The target was a nucleotidyltransferase family protein from Desulfonatronum.

Target sequence: MIEATTIDPATMQRYRETAKRRFDALARQRDERRTKAWEVAHAAGELLRRRFHARMVWVFGSLLQDGLFHDHSDVDVAALGLRQEDILKAVAAVTSLDSDISVDLVIFEDAPKSLRQIIQAEGRPV

Starting nanobody, numbered sequentially along its chain: QVQLVESGGGLVQAGGSLRLSCAASGSILSIRAMGWYRQAPGKQRELVAAILIGGSTEYADSVKGRFTLSRDNAKNTVYLQMNSLKPEDTAVYYCNVLSSRRYWGQGTQVTVSS

Here is the predicted structure of the unmutated complex.
Amino acid sequence: MIEATTIDPATMQRYRETAKRRFDALARQRDERRTKAWEVAHAAGELLRRRFHARMVWVFGSLLQDGLFHDHSDVDVAALGLRQEDILKAVAAVTSLDSDISVDLVIFEDAPKSLRQIIQAEGRPV
Amino acid sequence: QVQLVESGGGLVQAGGSLRLSCAASGSILSIRAMGWYRQAPGKQRELVAAILIGGSTEYADSVKGRFTLSRDNAKNTVYLQMNSLKPEDTAVYYCNVLSSRRYWGQGTQVTVSS
């Protein structure tokens, strides 16, 4: 007796094609999210420099590394030179830039030394 | 998946104190900036206190000097000590990572009676 799920070449090929289409769709979604994340990162940099007078803004972390920016990854941004009285307002503003892409703002002066070194060595100014 | 649970709210008379707690799953709190938000009826949710990477704390002008945020990394918990409470502080209080606005817990109700 042959079960309904017994493999034949045509049925097997349809399964593979379905799996490939699903894989390709997920890859396109990730690429689109990464593109949007860069747009949000640039918007955060402009906001921090122009409204909050940051002297330097960097993007760092997973957005800079191929294949490490996932569906739930945040955009990591560091700012140097924010005035103390503006910090909470700056945090609120950058975290409100996009409903899907979240920005994780690091105050450069307050970061641990090891993180500051990584940002300076590997971060991308924006 | 991050799970955040707020607690410690209640009814208190003006001038009183409450301590809110925000417990997180995993060790996310030790490496992420965290904040307390509040939302009064008919108002937008607002950030009132934040603890940043590096441990510094920041406060909205309306609560500065009255609210104190602290973090216990060993317990993966953030606290909000609220002193000299005013009726204007009445709201549902939420904690969240500062970079993840899409997920909100149930919050904890704080009601300050005159």

All structures and outcomes described here were predicted computationally, not measured in an experiment.

## Candidate 1: position 58

Mutating glutamate 58 to tryptophan sharply lowered predicted affinity. In CDR2, Glu58 had hydrogen-bonded to the target's Gln84 and rested against Ile87 and Leu88. The candidate could not be docked reliably, perhaps because tryptophan was too bulky there.

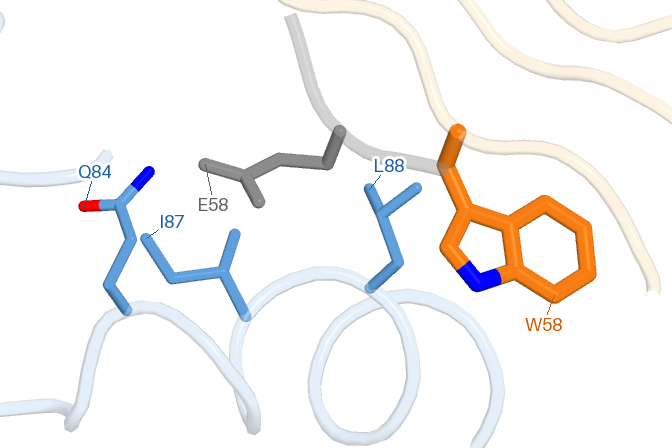
Glutamate 58 to tryptophan beside target Gln84, Ile87 and Leu88, with the old side chain gray, the new one orange and target residues blue. Only one of the repeated predictions is pictured each time, with dashes for its possible hydrogen bonds; the text counts only contacts that most of the models share.

## Candidate 2: position 50

Changing alanine 50 to asparagine brought a large predicted loss. This CDR2 alanine had only grazed the target's Leu88. No dependable binding mode emerged, suggesting that a larger, polar group fitted poorly beside that leucine.

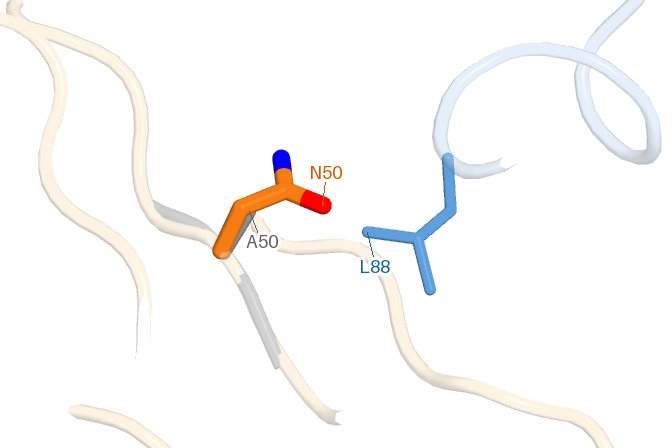
Alanine 50 to asparagine, overlaid on the earlier pose, near target Leu88.

## Candidate 3: position 29

With leucine 29 mutated to phenylalanine, predicted affinity rose, giving a new running best. Neither CDR1 residue touched the target consistently, so the effect was probably indirect. The binder's Leu52 gained packing against target Asp110, the Gly54 backbone hydrogen-bonded to that aspartate, and Glu58 settled against target Gln84. Framework Leu47 lost contact with target Ala92.

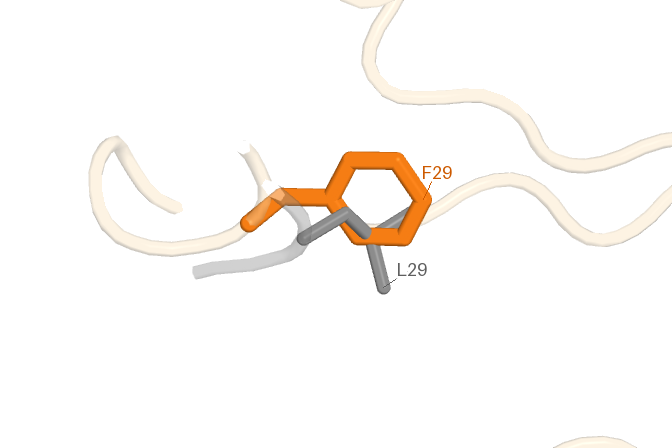
Leucine 29 to phenylalanine, with no target residue near enough to show.

## Candidate 4: position 102

Arginine 102 to glutamate ranked far worse than the running best, and its placement was uncertain. This CDR3 arginine had merely brushed the target's His72, but in the starting design it had formed a salt bridge with target Asp100. Reversing the charge may have caused repulsion.

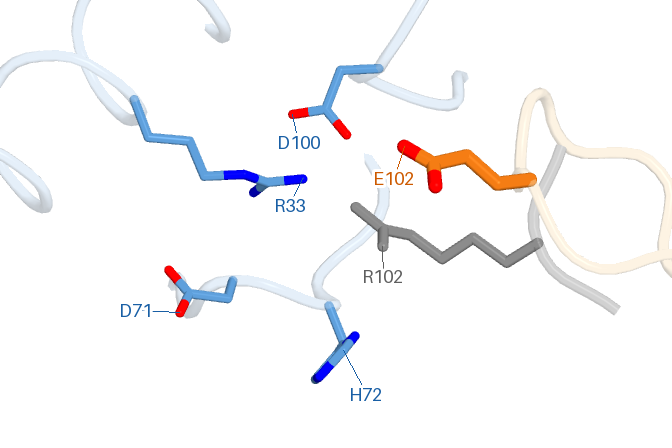
Arginine 102 to glutamate, overlaid on the earlier pose, with target Arg33, Asp71, His72 and Asp100.

## Candidate 5: positions 99 and 101

Together, serine 99 to threonine and arginine 101 to tyrosine were predicted to diminish binding greatly. In CDR3, Ser99 had lightly touched the target's Val91, Thr95, Ser102 and Val103, while Arg101 hydrogen-bonded to the backbone of target Thr95 and Asp98. No reliable complex formed, and either mutation could have been responsible.

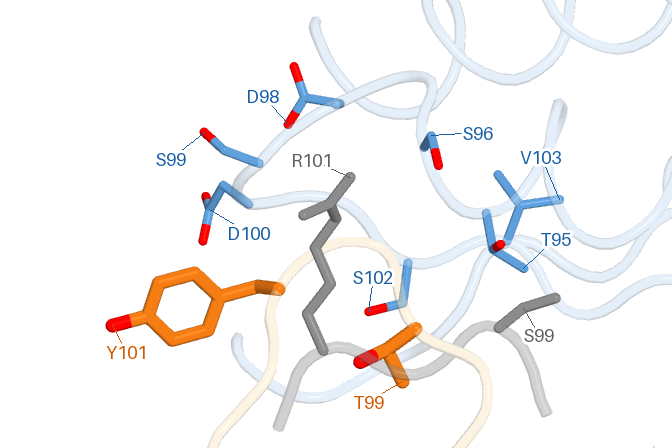
Serine 99 to threonine and arginine 101 to tyrosine, with target residues including Thr95, Asp98 and Ser102.

## Candidate 6: positions 98 and 101

Pairing leucine 98 to isoleucine with arginine 101 to lysine made predicted affinity fall steeply, leaving the pose unresolved. The binder's Leu98 had leaned on target Val91. Isoleucine branches closer to the backbone, and lysine offers fewer hydrogen-bonding options than arginine, but their effects could not be separated.

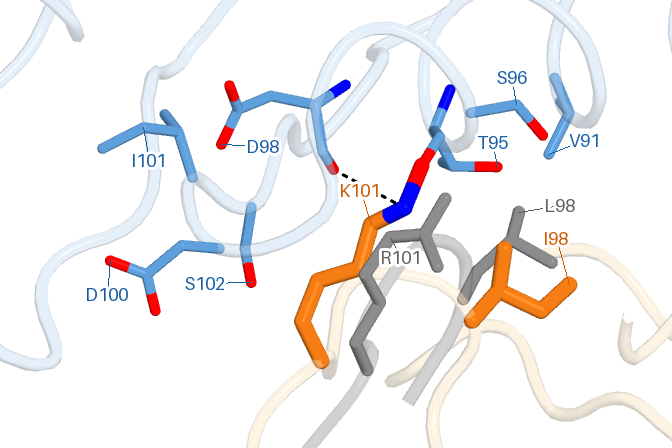
Leucine 98 to isoleucine and arginine 101 to lysine, with target residues including Val91, Thr95 and Asp98.

## Candidate 7: position 59

Tyrosine 59 to tryptophan was expected to reduce affinity. The CDR2 tyrosine had made only glancing contact with the target's Leu88, which did little to explain why the candidate lacked a settled pose.

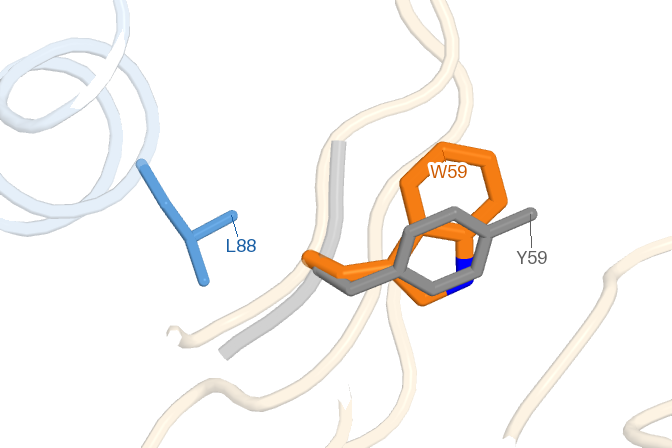
Tyrosine 59 to tryptophan near target Leu88.

## Candidate 8: position 53

Trimming isoleucine 53 to alanine produced a large predicted loss. Ile53 had scarcely reached the target's Asp110, yet docking became unreliable without it. Its bulk may have supported the CDR2 loop.

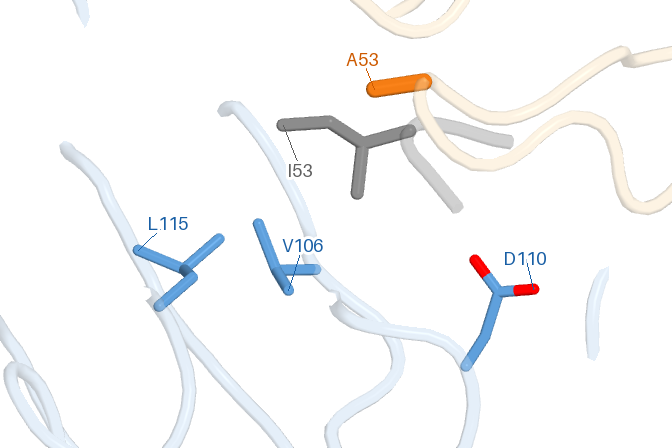
Isoleucine 53 to alanine, overlaid on the earlier pose, with target Val106, Asp110 and Leu115.

## Candidate 9: position 55

The mutation of glycine 55 to serine ranked far worse. Gly55 had no lasting target contact, and the candidate had no convincing pose. Glycine permits backbone angles that other residues resist, and the CDR2 turn may have needed them.

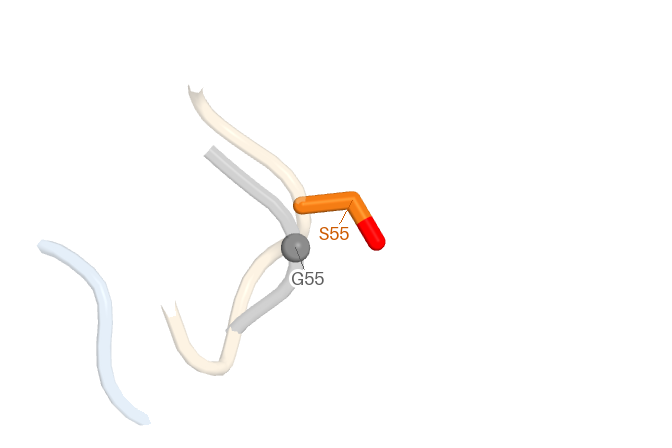
Glycine 55 to serine, with no target residue in range.

## Candidate 10: position 52

Predicted affinity dropped heavily when leucine 52 was changed to isoleucine. Leu52 had lain against the target's Asp110, whereas the candidate could not be placed with confidence. Because these residues are isomers, side-chain shape probably mattered.

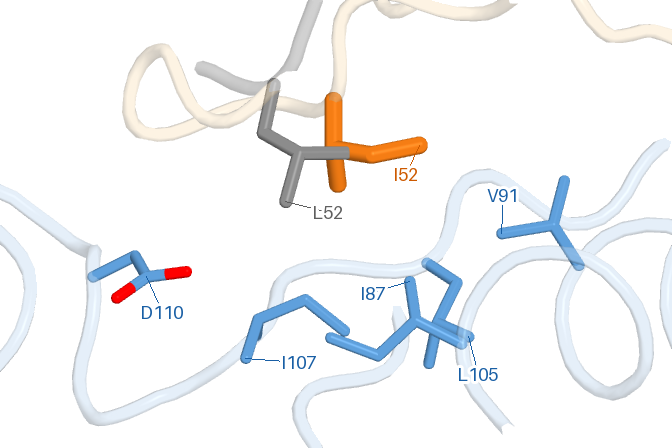
Leucine 52 to isoleucine among target Ile87, Val91, Leu105, Ile107 and Asp110.

## Candidate 11: positions 32 and 54

Combining arginine 32 to valine with glycine 54 to asparagine was expected to reduce affinity severely. Arg32 in CDR1 had formed a salt bridge with the target's Asp104, and the Gly54 backbone had bonded to target Asp110. The binding mode became uncertain. Losing the charge pair was a plausible cause, though neither mutation was tested alone.

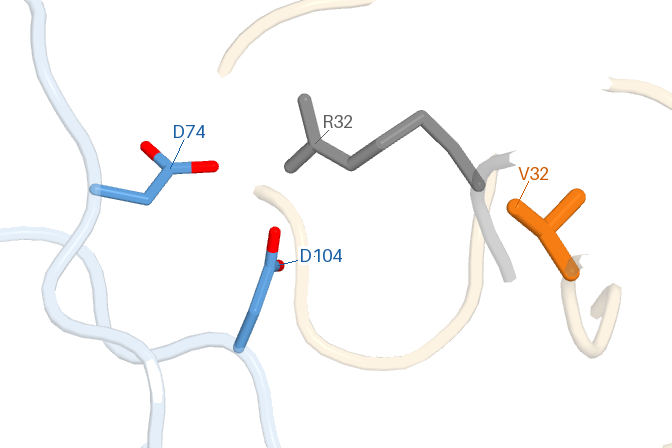
Arginine 32 to valine near target Asp74 and Asp104.

## Candidate 12: position 58

Glutamate 58 to tyrosine gave a predicted gain and joined Phe29 in the running best. Glu58 had hydrogen-bonded to the target's Gln84 and touched Leu88. Tyr58 instead lay against Ile87 and Leu88 and hydrogen-bonded to Asp110. Its ring probably suited those hydrophobic helix residues, while its hydroxyl supplied a polar tip that the bulkier tryptophan lacked.

Elsewhere, the binder's Leu47 regained target Ala92, Leu52 and Gly54 gave up their Asp110 contacts, and Arg101 lost its bond to the target's Asp98 backbone.

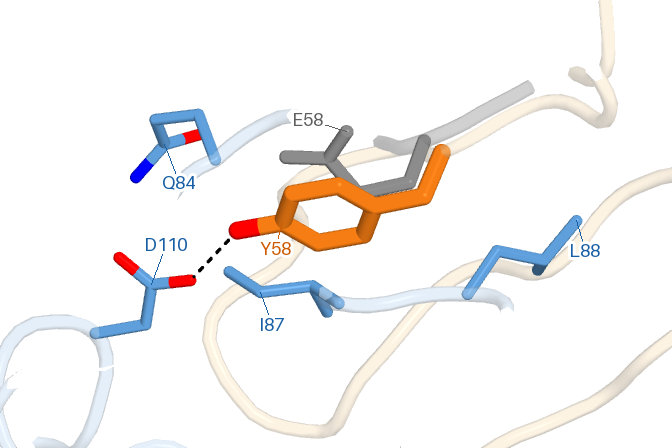
Glutamate 58 to tyrosine with target Gln84, Ile87, Leu88 and Asp110.

## Candidate 13: position 98

Shortening leucine 98 to valine was predicted to diminish binding drastically. Leu98 had been in contact with the target's Val91, and the candidate found no trustworthy pose. Valine may have been too short or, like the isoleucine tried earlier, branched too near the backbone.

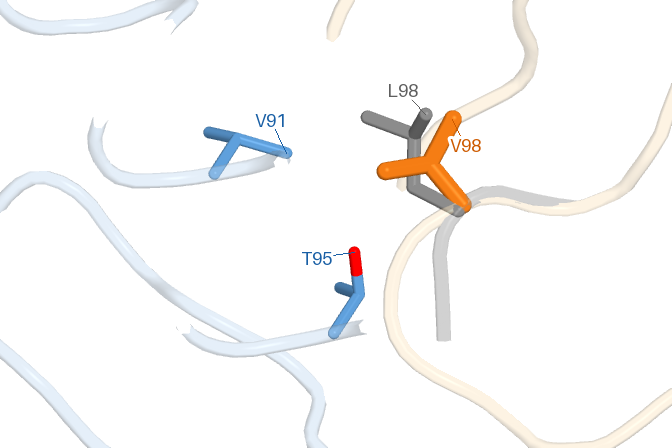
Leucine 98 to valine, overlaid on the earlier pose, with target Val91 and Thr95.

## Candidate 14: positions 54 and 100

Glycine 54 to phenylalanine, together with serine 100 to glycine, was predicted to boost binding, and both entered the running best. Where Gly54 had only skimmed target Asp110, Phe54 nestled against the target's hydrophobic Ala111, Pro112 and Leu115. The binder's Ser100 had hardly met target Ser102, whereas Gly100 formed backbone hydrogen bonds to it and to Asp74.

The pose shifted, and the binder's Arg102 gained a hydrogen bond to the target's Thr95 backbone. Added hydrophobic burial and a more flexible CDR3 could each have contributed.

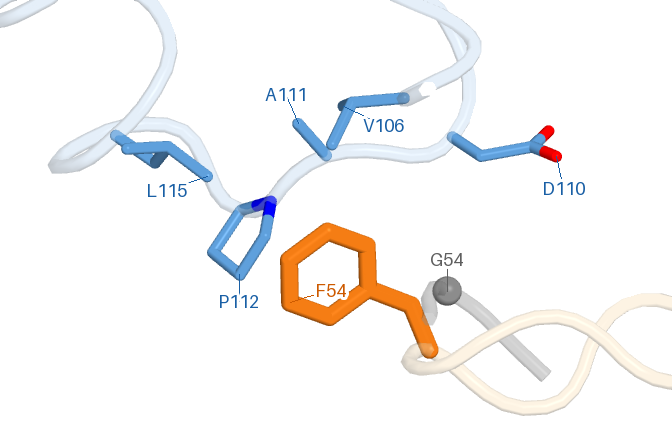
Glycine 54 to phenylalanine with target Val106, Asp110, Ala111, Pro112 and Leu115.

## Candidate 15: position 99

Predicted affinity fell with serine 99 to aspartate. The binder's Ser99 had hydrogen-bonded to target Asp74 and sat against Asp104. Aspartate instead put a negative charge close to Asp74, probably trading attraction for repulsion.

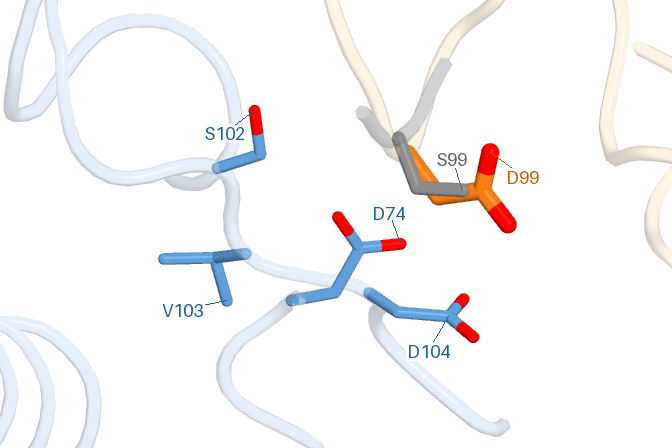
Serine 99 to aspartate with target Asp74, Ser102, Val103 and Asp104.

## Candidate 16: positions 52 and 102

The candidate carrying leucine 52 to glutamate and arginine 102 to tyrosine ranked far worse. It adopted a different pose. Leu52 had contacted the target's Ile107, but Glu52 lay against Leu88, and Tyr102 kept no stable contact in place of the arginine's bond to the target's Thr95 backbone. Either that lost bond or the new charge on a hydrophobic surface could have been costly.

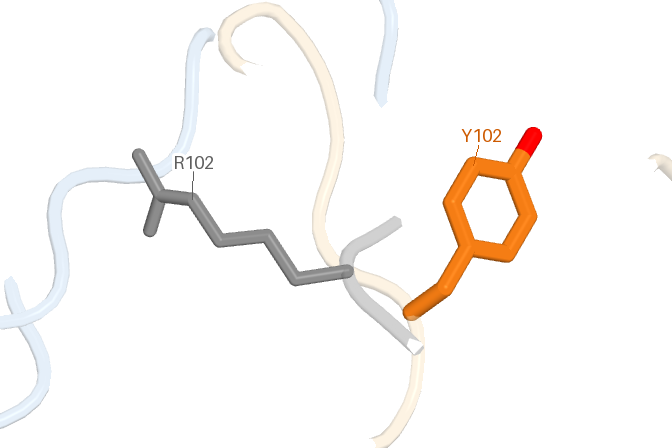
Arginine 102 to tyrosine, with the old binder overlaid on the new pose and no target residue in range.

## Candidate 17: position 33

Alanine 33 to tyrosine left predicted affinity essentially unchanged and was not kept. Unlike the alanine, this CDR1 tyrosine reached the target's Val91. The binder's Arg32 also gained salt bridges with target Asp76 and Asp104, and Leu98 met target Ser102. However, binder Ser56 lost its hydrogen bond to Asp110, and Ser99 lost its hold on Asp74 and Asp104, so the changes seemed to cancel.

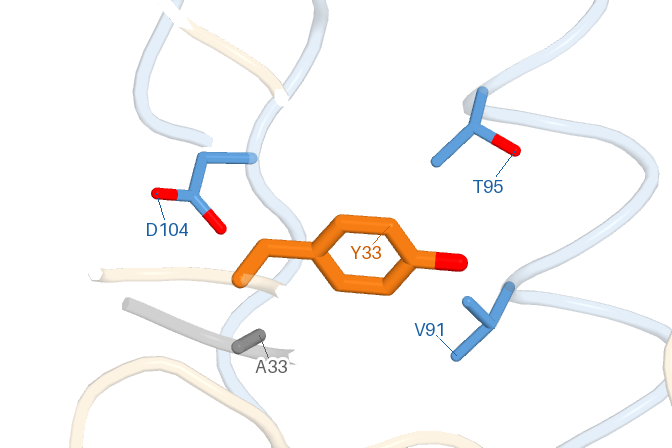
Alanine 33 to tyrosine with target Val91, Thr95 and Asp104.

## The final design

Candidate 14 was the overall best, carrying Phe29, Phe54, Tyr58 and Gly100. It ranked far better than the starting nanobody and had a confidently modelled interface.

Final sequence: QVQLVESGGGLVQAGGSLRLSCAASGSIFSIRAMGWYRQAPGKQRELVAAILIFGSTYYADSVKGRFTLSRDNAKNTVYLQMNSLKPEDTAVYYCNVLSGRRYWGQGTQVTVSS

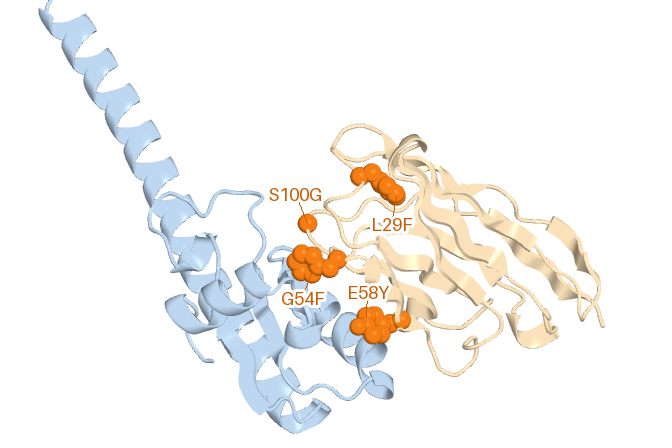
The final complex, with the target pale blue, the binder pale orange and side chains that differ from the start as orange spheres.

## What the predictions favored

The predictions favored hydrophobic side chains over the target's nonpolar surfaces: binder Leu47 on Leu88 and Ala92, Leu52 on Ile107, and Phe54 on Ala111, Pro112 and Leu115. Tyrosine suited position 58, covering target Ile87 and Leu88 while joining binder Ser56 in hydrogen bonding to Asp110. Phe29 appeared to help indirectly.

In CDR3, they favored small, uncharged residues facing the target's acidic patch, with binder Ser99 against Asp74 and Asp104 and the Gly100 backbone bonded to Asp74 and Ser102. Binder Arg102 supplied a hydrogen bond to the target's Thr95 backbone.

They disfavored negative charge at binder positions 99 and 102, tryptophan at 58 or 59, and branching near the backbone at 52 or 98. They also argued for keeping Ala50, Ile53 and Gly55, whose replacements brought large predicted losses even though these residues made little or no contact with the target.